Fitting an antibody to the omega subunit of Clostridium acetobutylicum RNA polymerase

This site on the omega subunit of Clostridium acetobutylicum DNA-directed RNA polymerase mixes carboxylates, basic residues and hydrophobic side chains across helices and an extended loop. An antibody Fv has to cover the greasy parts without stranding charges or backbone groups that would otherwise bond to water. The structures here are computed, and every effect on binding comes from a calculation rather than an experiment.

The target sequence is: MNNSMISPSVVDLKAKTGDRYSLVVITSKRARQIIAGEEPLVDIESNKALTIAINEVDQDKIKFDLPIEGIN

The starting Fv is: VH: QVQLVQSGAEVKKPGASVKVSCKASGYTSIFDKMNWVRQAPGQGLEWMGNIFPFSGKTNYNEKFKNRVTMTRDTSTSTVYMELSSLRSEDTAVYYCARSRQGIIPYWGQGTLVTVSS VL: DIVMTQSPDSLAVSLGERATINCKSSQSLYDSNYGKNRLTWYQQKPGQPPKLLIYWASTRASGVPDRFSGSGSGTDFTLTISSLQAEDVAVYYCQNSYDYPLTFGGGTKVEIK

Modelled complex:
């Protein structure tokens, strides 16, 4: 199979980049909630649940378990 | 520690444009947004908008929507704010400020932009 | 847009005395998805950028002394400095962290009487 479906420019995933995993988990969970009938928290022109969830993160509509201040 | 370093002070004439840069270093999160907040001399804080560096999506304060452009360069961890059609009331200190969930724990040192004839 | 109104505009307090700053929002800042009142306080000293003091109405930021406390909910919020110190001379701003545009109160200048 010619597998060019995954763009190398989308994410540079390393085992130690927990933020990217957290973003994927948060948006996927939220997308499933929207599919299950929960109301969107943003008013955008898309009905695609993942697009809605990503926009909810952009607009800070979703609380997630990351410190407000940096952790070293 | 997160550090935001802005480009130097600018003096501009009315009608010109200014482009201020903000380079981030230290720990950062892809959930963070980069905001631009200005403060005219002796005045309060005014949010101009932000950019979400993960997606490149921008959110502008309606007051500035037709005059402001925010961009990012992910390879250098730098964001830019360009304000066009400058007027004397645009004289202010312009801060870049990194937010998490609408809360701003990290601020740049500020860039003074002076607009005078 | 959420309008943030601070009072007083300026406040003179003797060293060691209590300073009280009020902030009112034009709509509730309680966010049920956060379970928090999304109100933030900043301190700004001359020639410096603002510094985060309090977020979610009552949570002190790292390194902020115990004499600073935040309270209130919905549309009415208070920042209290229980025993004013010389280094607390600054302008204090409340901020709507609830919704875009992010908006700030007009500031309250705190001075030593």
């Amino acid at each position: 199979m010619n597998n060019s479906m995954i763009s190398p420019s989308v994410v540079d995933l390393k085992a130690k980049t927990g933020d990217r995993y957290s973003l994927v988990v948060i948006t996927s969970k939220r997308a499933r909630q929207i599919i299950a009938g929960e109301e969107p928290l943003v008013d955008i022109e898309s009905n695609k649940a993942l697009t809605i969830a990503i926009n909810e993160v952009d607009q800070d509509k979703i609380k997630f378990d990351l410190p407000i201040e940096g952790i070293n | 520690q997160v550090q935001l370093v802005q480009s130097g002070a600018e003096v501009k004439k009315p009608g010109a444009s200014v482009k201020v840069s903000c380079k981030a270093s230290g720990y950062t999160s892809i959930f963070d947004k980069m905001n631009w907040v200005r403060q005219a001399p002796g005045q309060g804080l005014e949010w101009m908008g932000n950019i979400f560096p993960f997606s490149g999506k921008t959110n502008y304060n309606e007051k500035f929507k037709n005059r402001v452009t925010m961009t990012r360069d992910t390879s250098t961890s730098t964001v830019y704010m360009e304000l066009s059609s400058l007027r004397s009331e645009d004289t202010a200190v312009y801060y870049c400020a990194r937010s998490r969930q609408g809360i701003i724990p990290y601020w740049g040192q500020g860039t003074l932009v002076t607009v005078s004839s | 847009d959420i309008v943030m109104t601070q009072s007083p505009d300026s406040l003179a307090v003797s060293l060691g005395e209590r300073a009280t700053i009020n902030c009112k929002s034009s709509q509730s800042l309680y966010d049920s998805n956060y379970g928090k009142n999304r109100l933030t306080w900043y301190q700004q000293k001359p020639g410096q950028p603002p510094k985060l003091l309090i977020y979610w109405a009552s949570t002190r930021a790292s390194g902020v002394p115990d004499r600073f406390s935040g309270s209130g909910s919905g549309t009415d919020f208070t920042l209290t400095i229980s025993s004013l110190q010389a280094e607390d001379v600054a302008v204090y701003y409340c901020q709507n962290s609830y919704d875009y545009p992010l908006t700030f109160g007009g500031g309250t200048k705190v001075e030593i009487k």

Numbering runs sequentially along each chain. Antibody residues are marked HC for heavy chain or LC for light chain, and unmarked residues belong to the target.

At the start, HC Ile30 and HC Phe31 lie against the helix bearing Leu23. HC Lys33 and HC Lys57 form salt bridges with Asp60 and Asp58 respectively, while CDR-H3 and the light chain follow the target's loop toward Gly70.

Step 1, HC Q101Y + G102N, is predicted to be very harmful. In the starting design, HC Gln101 hydrogen-bonds to the Phe64 backbone and rests against Phe64 and Ile68, while the backbone of HC Gly102 bonds to Asp60. The variant has no reliable pose. Extra bulk may crowd this turn of CDR-H3, but neither mutation can be singled out.

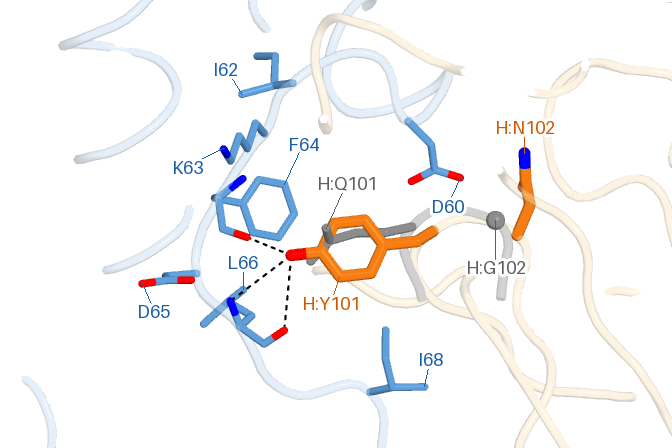
HC Q101Y + G102N near Asp60, Phe64 and Ile68, with old side chains gray, new ones orange and target residues blue. Here and below, any dashes link polar atoms that lie close in one sampled model; the text goes by what most predictions agree on, which may be fewer bonds.

Step 2 makes HC S55R, and the design is more likely to bind, by the model. The CDR-H2 serine has no consistent partner, whereas arginine reaches Ile54 and forms a salt bridge with Asp58. HC Lys57 gives up its own bridge to Asp58, and hydrogen bonds from HC Gly102 and LC Tyr100 also go, so the advantage may lie in combining charge pairing with packing. This becomes the running best.

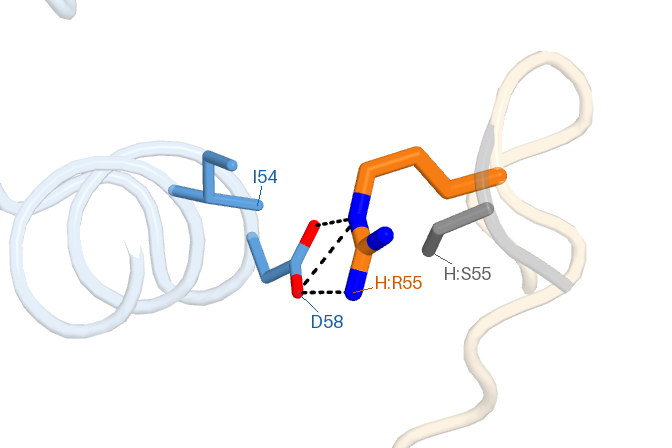
HC S55R with Ile54 and Asp58.

In step 3, LC Y55W + Y100R is predicted to be harmful. Tryptophan at LC 55, a framework position, lies on Ile68 just as tyrosine does. Arginine at LC 100, in CDR-L3, stays against Gln59 but lacks the tyrosine's hydrogen bond to Asp60. That loss is a plausible cost, and the pair is dropped.

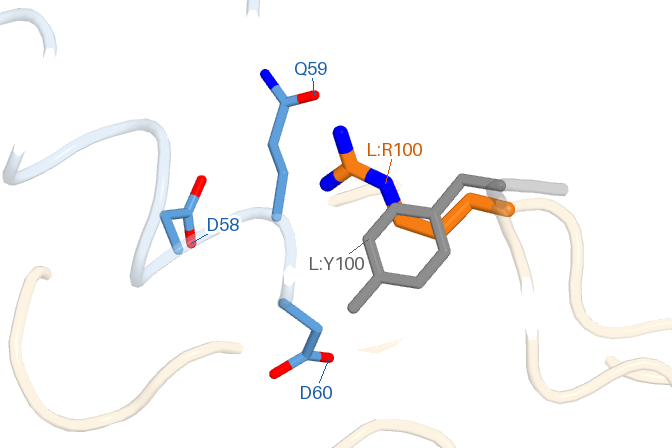
LC Y100R with Asp58, Gln59 and Asp60.

With HC G102K + LC Y100H in step 4, the design is much less likely to bind, by the model. HC Gly102 only grazes Asp60 in the running best, and LC Tyr100 bonds to it. No dependable pose emerges for the variant. Both replacements of this glycine coincide with that result, suggesting little room for a side chain, although each comes with a second mutation.

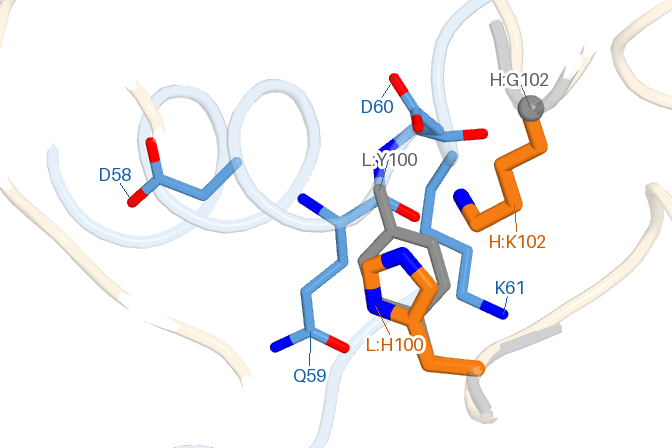
HC G102K + LC Y100H laid onto the earlier pose, near Asp58, Gln59, Asp60 and Lys61.

Step 5, LC R38F, is predicted to be helpful. This CDR-L1 arginine hydrogen-bonds to the Asp60 backbone, while phenylalanine instead lies against Lys63. An aromatic ring probably makes a better neighbor for lysine than another positive charge does. Nearby, LC Asp31 also meets Lys63, and LC Tyr34 shifts from Lys61 toward Phe64. The mutation joins HC S55R in the running best.

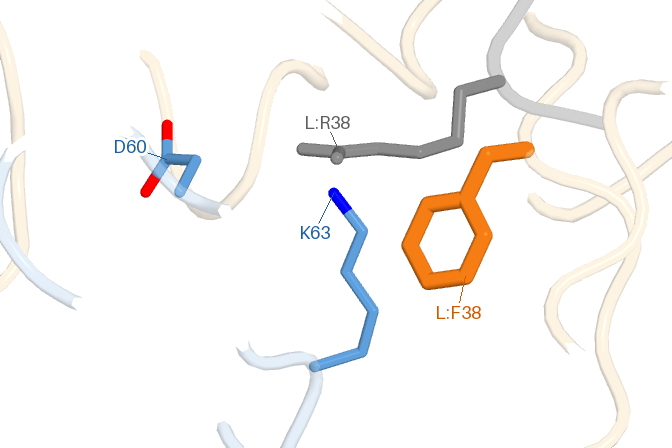
LC R38F with Asp60 and Lys63.

The prediction for step 6, HC R55I + LC Y100R, is that it is very harmful. Isoleucine still touches Asp58 but loses the salt bridge and the reach to Ile54. LC Arg100 hydrogen-bonds to Gln59 in place of the tyrosine's bond to Asp60. Both aspartates thus lose a polar partner, which may explain the size of the drop.

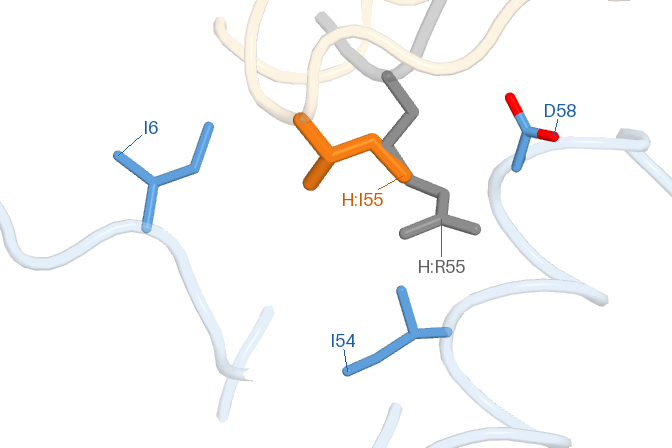
HC R55I with Ile6, Ile54 and Asp58.

Step 7 introduces HC K33E + R100K and leaves the design far less likely to bind, by the model. HC Lys33, in CDR-H1, pairs with Asp60 and bonds to the Val57 backbone. Glutamate holds no lasting contact there, presumably repelled by the acidic patch. Lysine at HC 100 keeps the bond to the Pro67 backbone but loses arginine's packing on Leu66 and Ile68. The pose shifts, and either mutation could contribute.

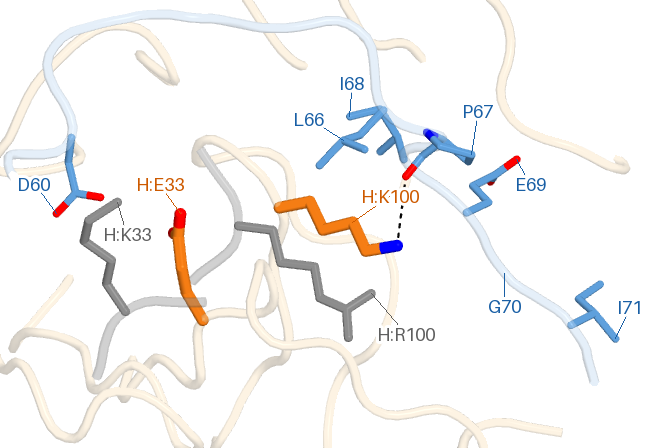
HC K33E + R100K with Asp60, Leu66, Pro67 and Ile68.

HC R100Y + Y106F, in step 8, is predicted to be harmful. Tyrosine at HC 100 stays on Leu66 but leaves Ile68, and bonds to the backbone of Phe64 instead of Pro67. Phenylalanine at HC 106 has no hydroxyl for the Gly70 backbone and meets Pro8 in a shifted pose. HC Ile103 and LC Tyr55 also lose Ile68, suggesting a looser hold on the target's tail.

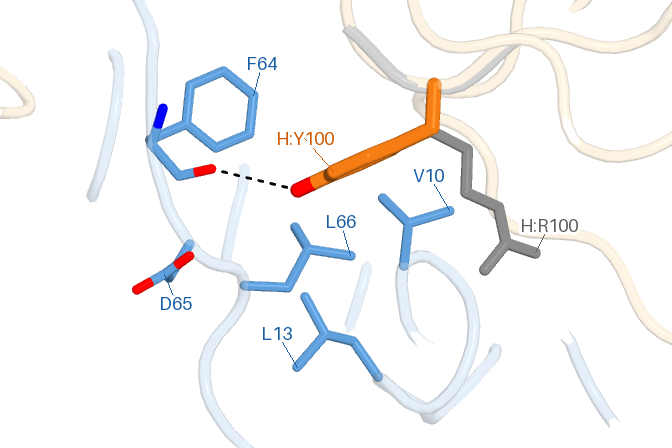
HC R100Y with the old binder laid onto the new pose, near Phe64, Asp65 and Leu66.

Step 9 combines HC F52L + LC Y34L, which makes binding more likely, by the model. Leucine at HC 52, in CDR-H2, stays on Asp58 but lets go of Val57. Leucine at LC 34 retains the packing along Lys63, Phe64 and Asp65, without the tyrosine's hydrogen bond to Asp65. Meanwhile HC Lys33 gains a bond to the Asp58 backbone and HC Gln101 reaches Leu66, though some contacts elsewhere lapse. Smaller side chains may let their neighbors settle better. The credit cannot be divided, and both enter the running best.

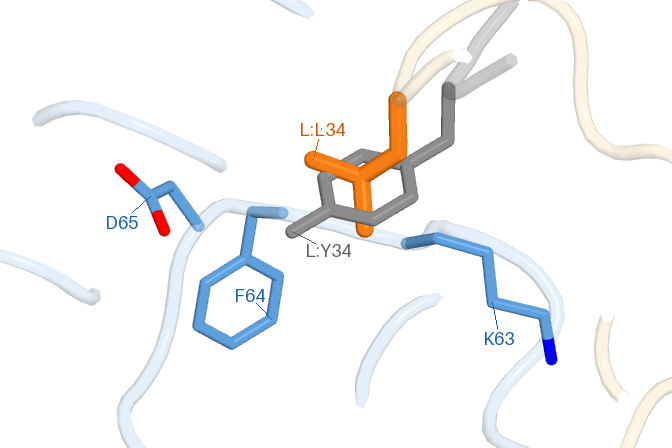
LC Y34L with Lys63, Phe64 and Asp65.

In step 10, HC K33Y alone is predicted to be very harmful. Lysine bonds to the backbones of Val57 and Asp58 and forms the salt bridge with Asp60. Tyrosine keeps the Asp58 backbone bond and touches Asp60, but has no charge to offer it. HC Leu52 also loses Asp58.

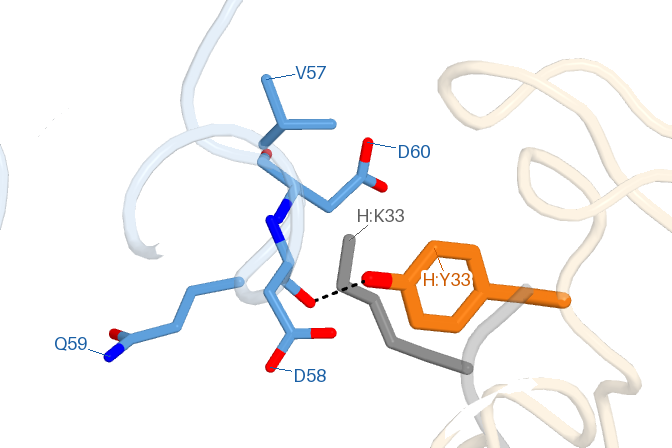
HC K33Y with Val57, Asp58, Gln59 and Asp60.

Step 11, HC K33Y + R98S, is also far less likely to bind, by the model. Neither arginine nor serine at HC 98, in CDR-H3, has a stable target contact. The tyrosine now bonds to the backbones of Val57, Asp58 and Asp60, so neutral hydrogen bonds apparently do not make up for the salt bridge.

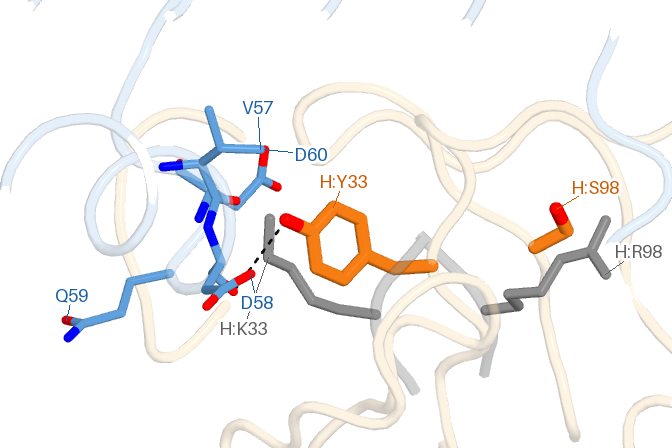
HC K33Y + R98S near Val57, Asp58, Gln59 and Asp60.

For step 12 the mutation is HC L52Y, predicted to be harmful. The ring restores contact with Val57, yet HC Lys33 loses the Asp58 backbone bond that it gained in step 9. An aromatic here may keep the lysine from its best position, despite touching more of the target.

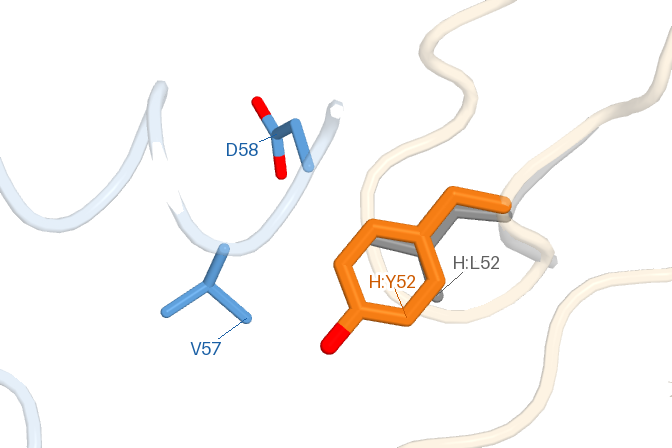
HC L52Y with Val57 and Asp58.

Step 13 pairs HC K33Y + LC Y55M, and binding is less likely, by the model. HC Tyr33 merely rests on Asp60, with the salt bridge and backbone bonds gone. Methionine keeps Ile68 but loses Glu69, and the pose shifts. The setback is smaller than with HC K33Y alone, for reasons the contacts leave unclear.

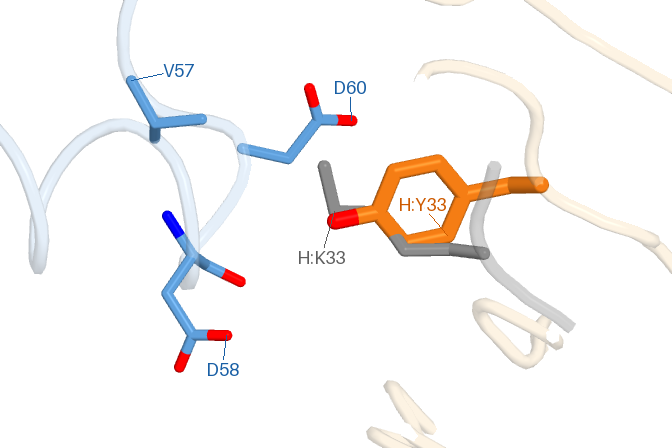
HC K33Y with Val57, Asp58 and Asp60.

HC L52Y + LC Y55M is predicted to be harmful in step 14. Here methionine covers both Ile68 and Glu69, as the tyrosine it replaces does. HC Tyr52 again reaches Val57 while HC Lys33 loses the Asp58 backbone. The result resembles step 12, so methionine offers no evident rescue.

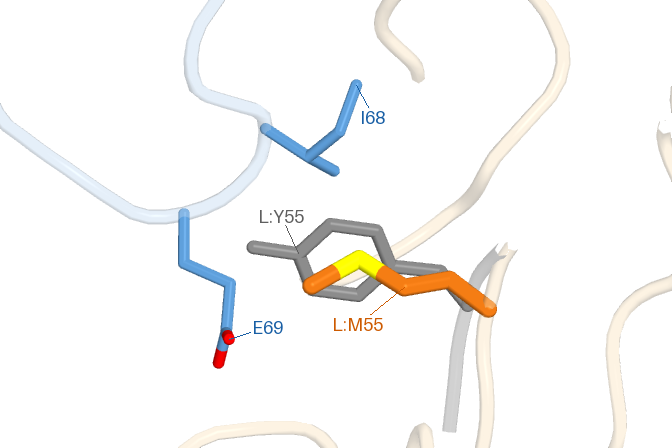
LC Y55M with Ile68 and Glu69.

Step 15 tests HC K33N, which leaves the design less likely to bind, by the model. Asparagine hydrogen-bonds to Asp60, but the short, neutral side chain supplies neither the salt bridge nor lysine's bonds to the Val57 and Asp58 backbones. Lysine's charge and reach both seem to matter.

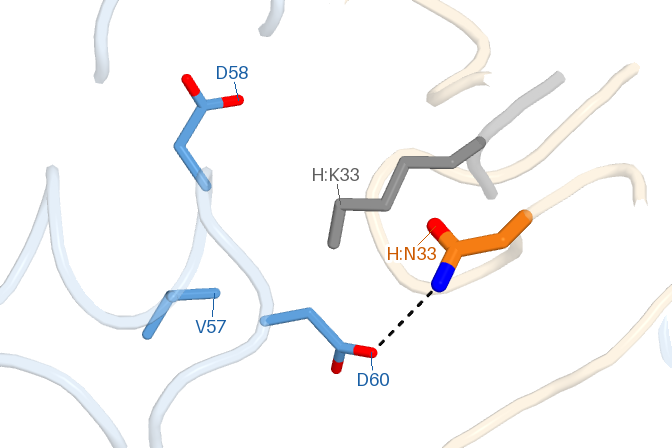
HC K33N with Val57, Asp58 and Asp60.

In step 16, LC S97G is predicted to be harmless, with no real gain either. Serine and glycine at this CDR-L3 position each just brush Lys63, so the side chain probably contributes little. The running best keeps its serine.

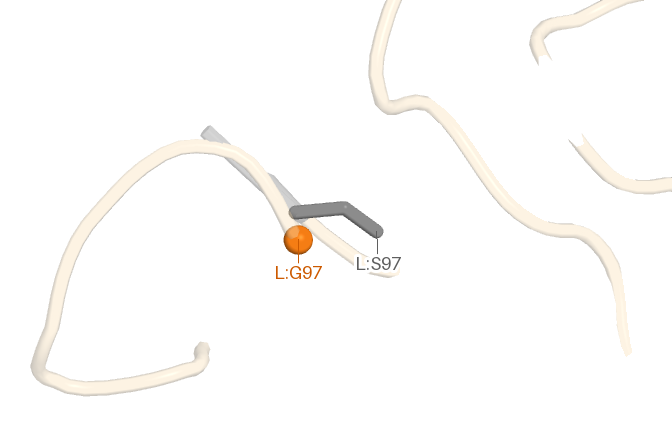
LC S97G, with no target residue close enough to be drawn.

The best design overall is the one from step 9, carrying HC F52L + S55R and LC Y34L + R38F. By the model it is far more likely to bind than the starting Fv, though its interface is predicted with only moderate confidence.

Its sequence is: VH: QVQLVQSGAEVKKPGASVKVSCKASGYTSIFDKMNWVRQAPGQGLEWMGNILPFRGKTNYNEKFKNRVTMTRDTSTSTVYMELSSLRSEDTAVYYCARSRQGIIPYWGQGTLVTVSS VL: DIVMTQSPDSLAVSLGERATINCKSSQSLYDSNLGKNFLTWYQQKPGQPPKLLIYWASTRASGVPDRFSGSGSGTDFTLTISSLQAEDVAVYYCQNSYDYPLTFGGGTKVEIK

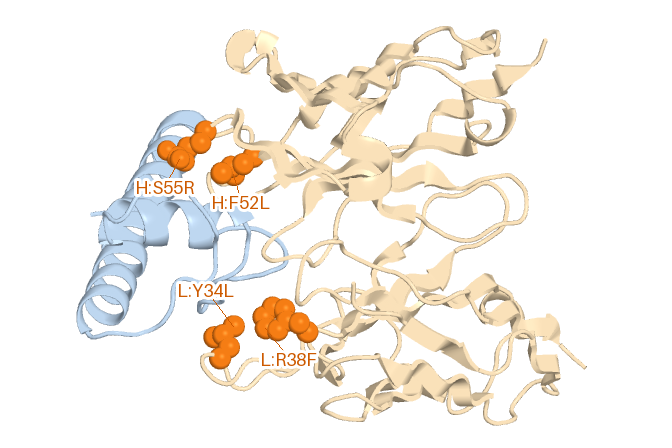
The final complex, with the target pale blue, the binder pale orange and side chains that differ from the start as orange spheres.

The predictions favor long, positive side chains at the target's acidic patch, with HC Lys33 on Asp60 and the adjoining backbone, and HC Arg55 on Asp58. Beside them they prefer leucine to tyrosine at HC 52. Along Lys63 to Asp65 they favor nonpolar packing, from phenylalanine at LC 38 and, on shared evidence, leucine at LC 34. HC Ile30 and HC Phe31 cover Leu23 in the best design, but their importance is untested.

With less certainty, because the mutations come in pairs, the predictions favor keeping LC Tyr100 as a hydrogen-bond partner for Asp60, glycine at HC 102, and HC Arg100, HC Gln101 and HC Tyr106 as partners for the backbone of the target's tail. They argue against neutral or acidic residues at HC 33, added bulk in the CDR-H3 turn, and assuming that a positive charge will help anywhere near an aspartate.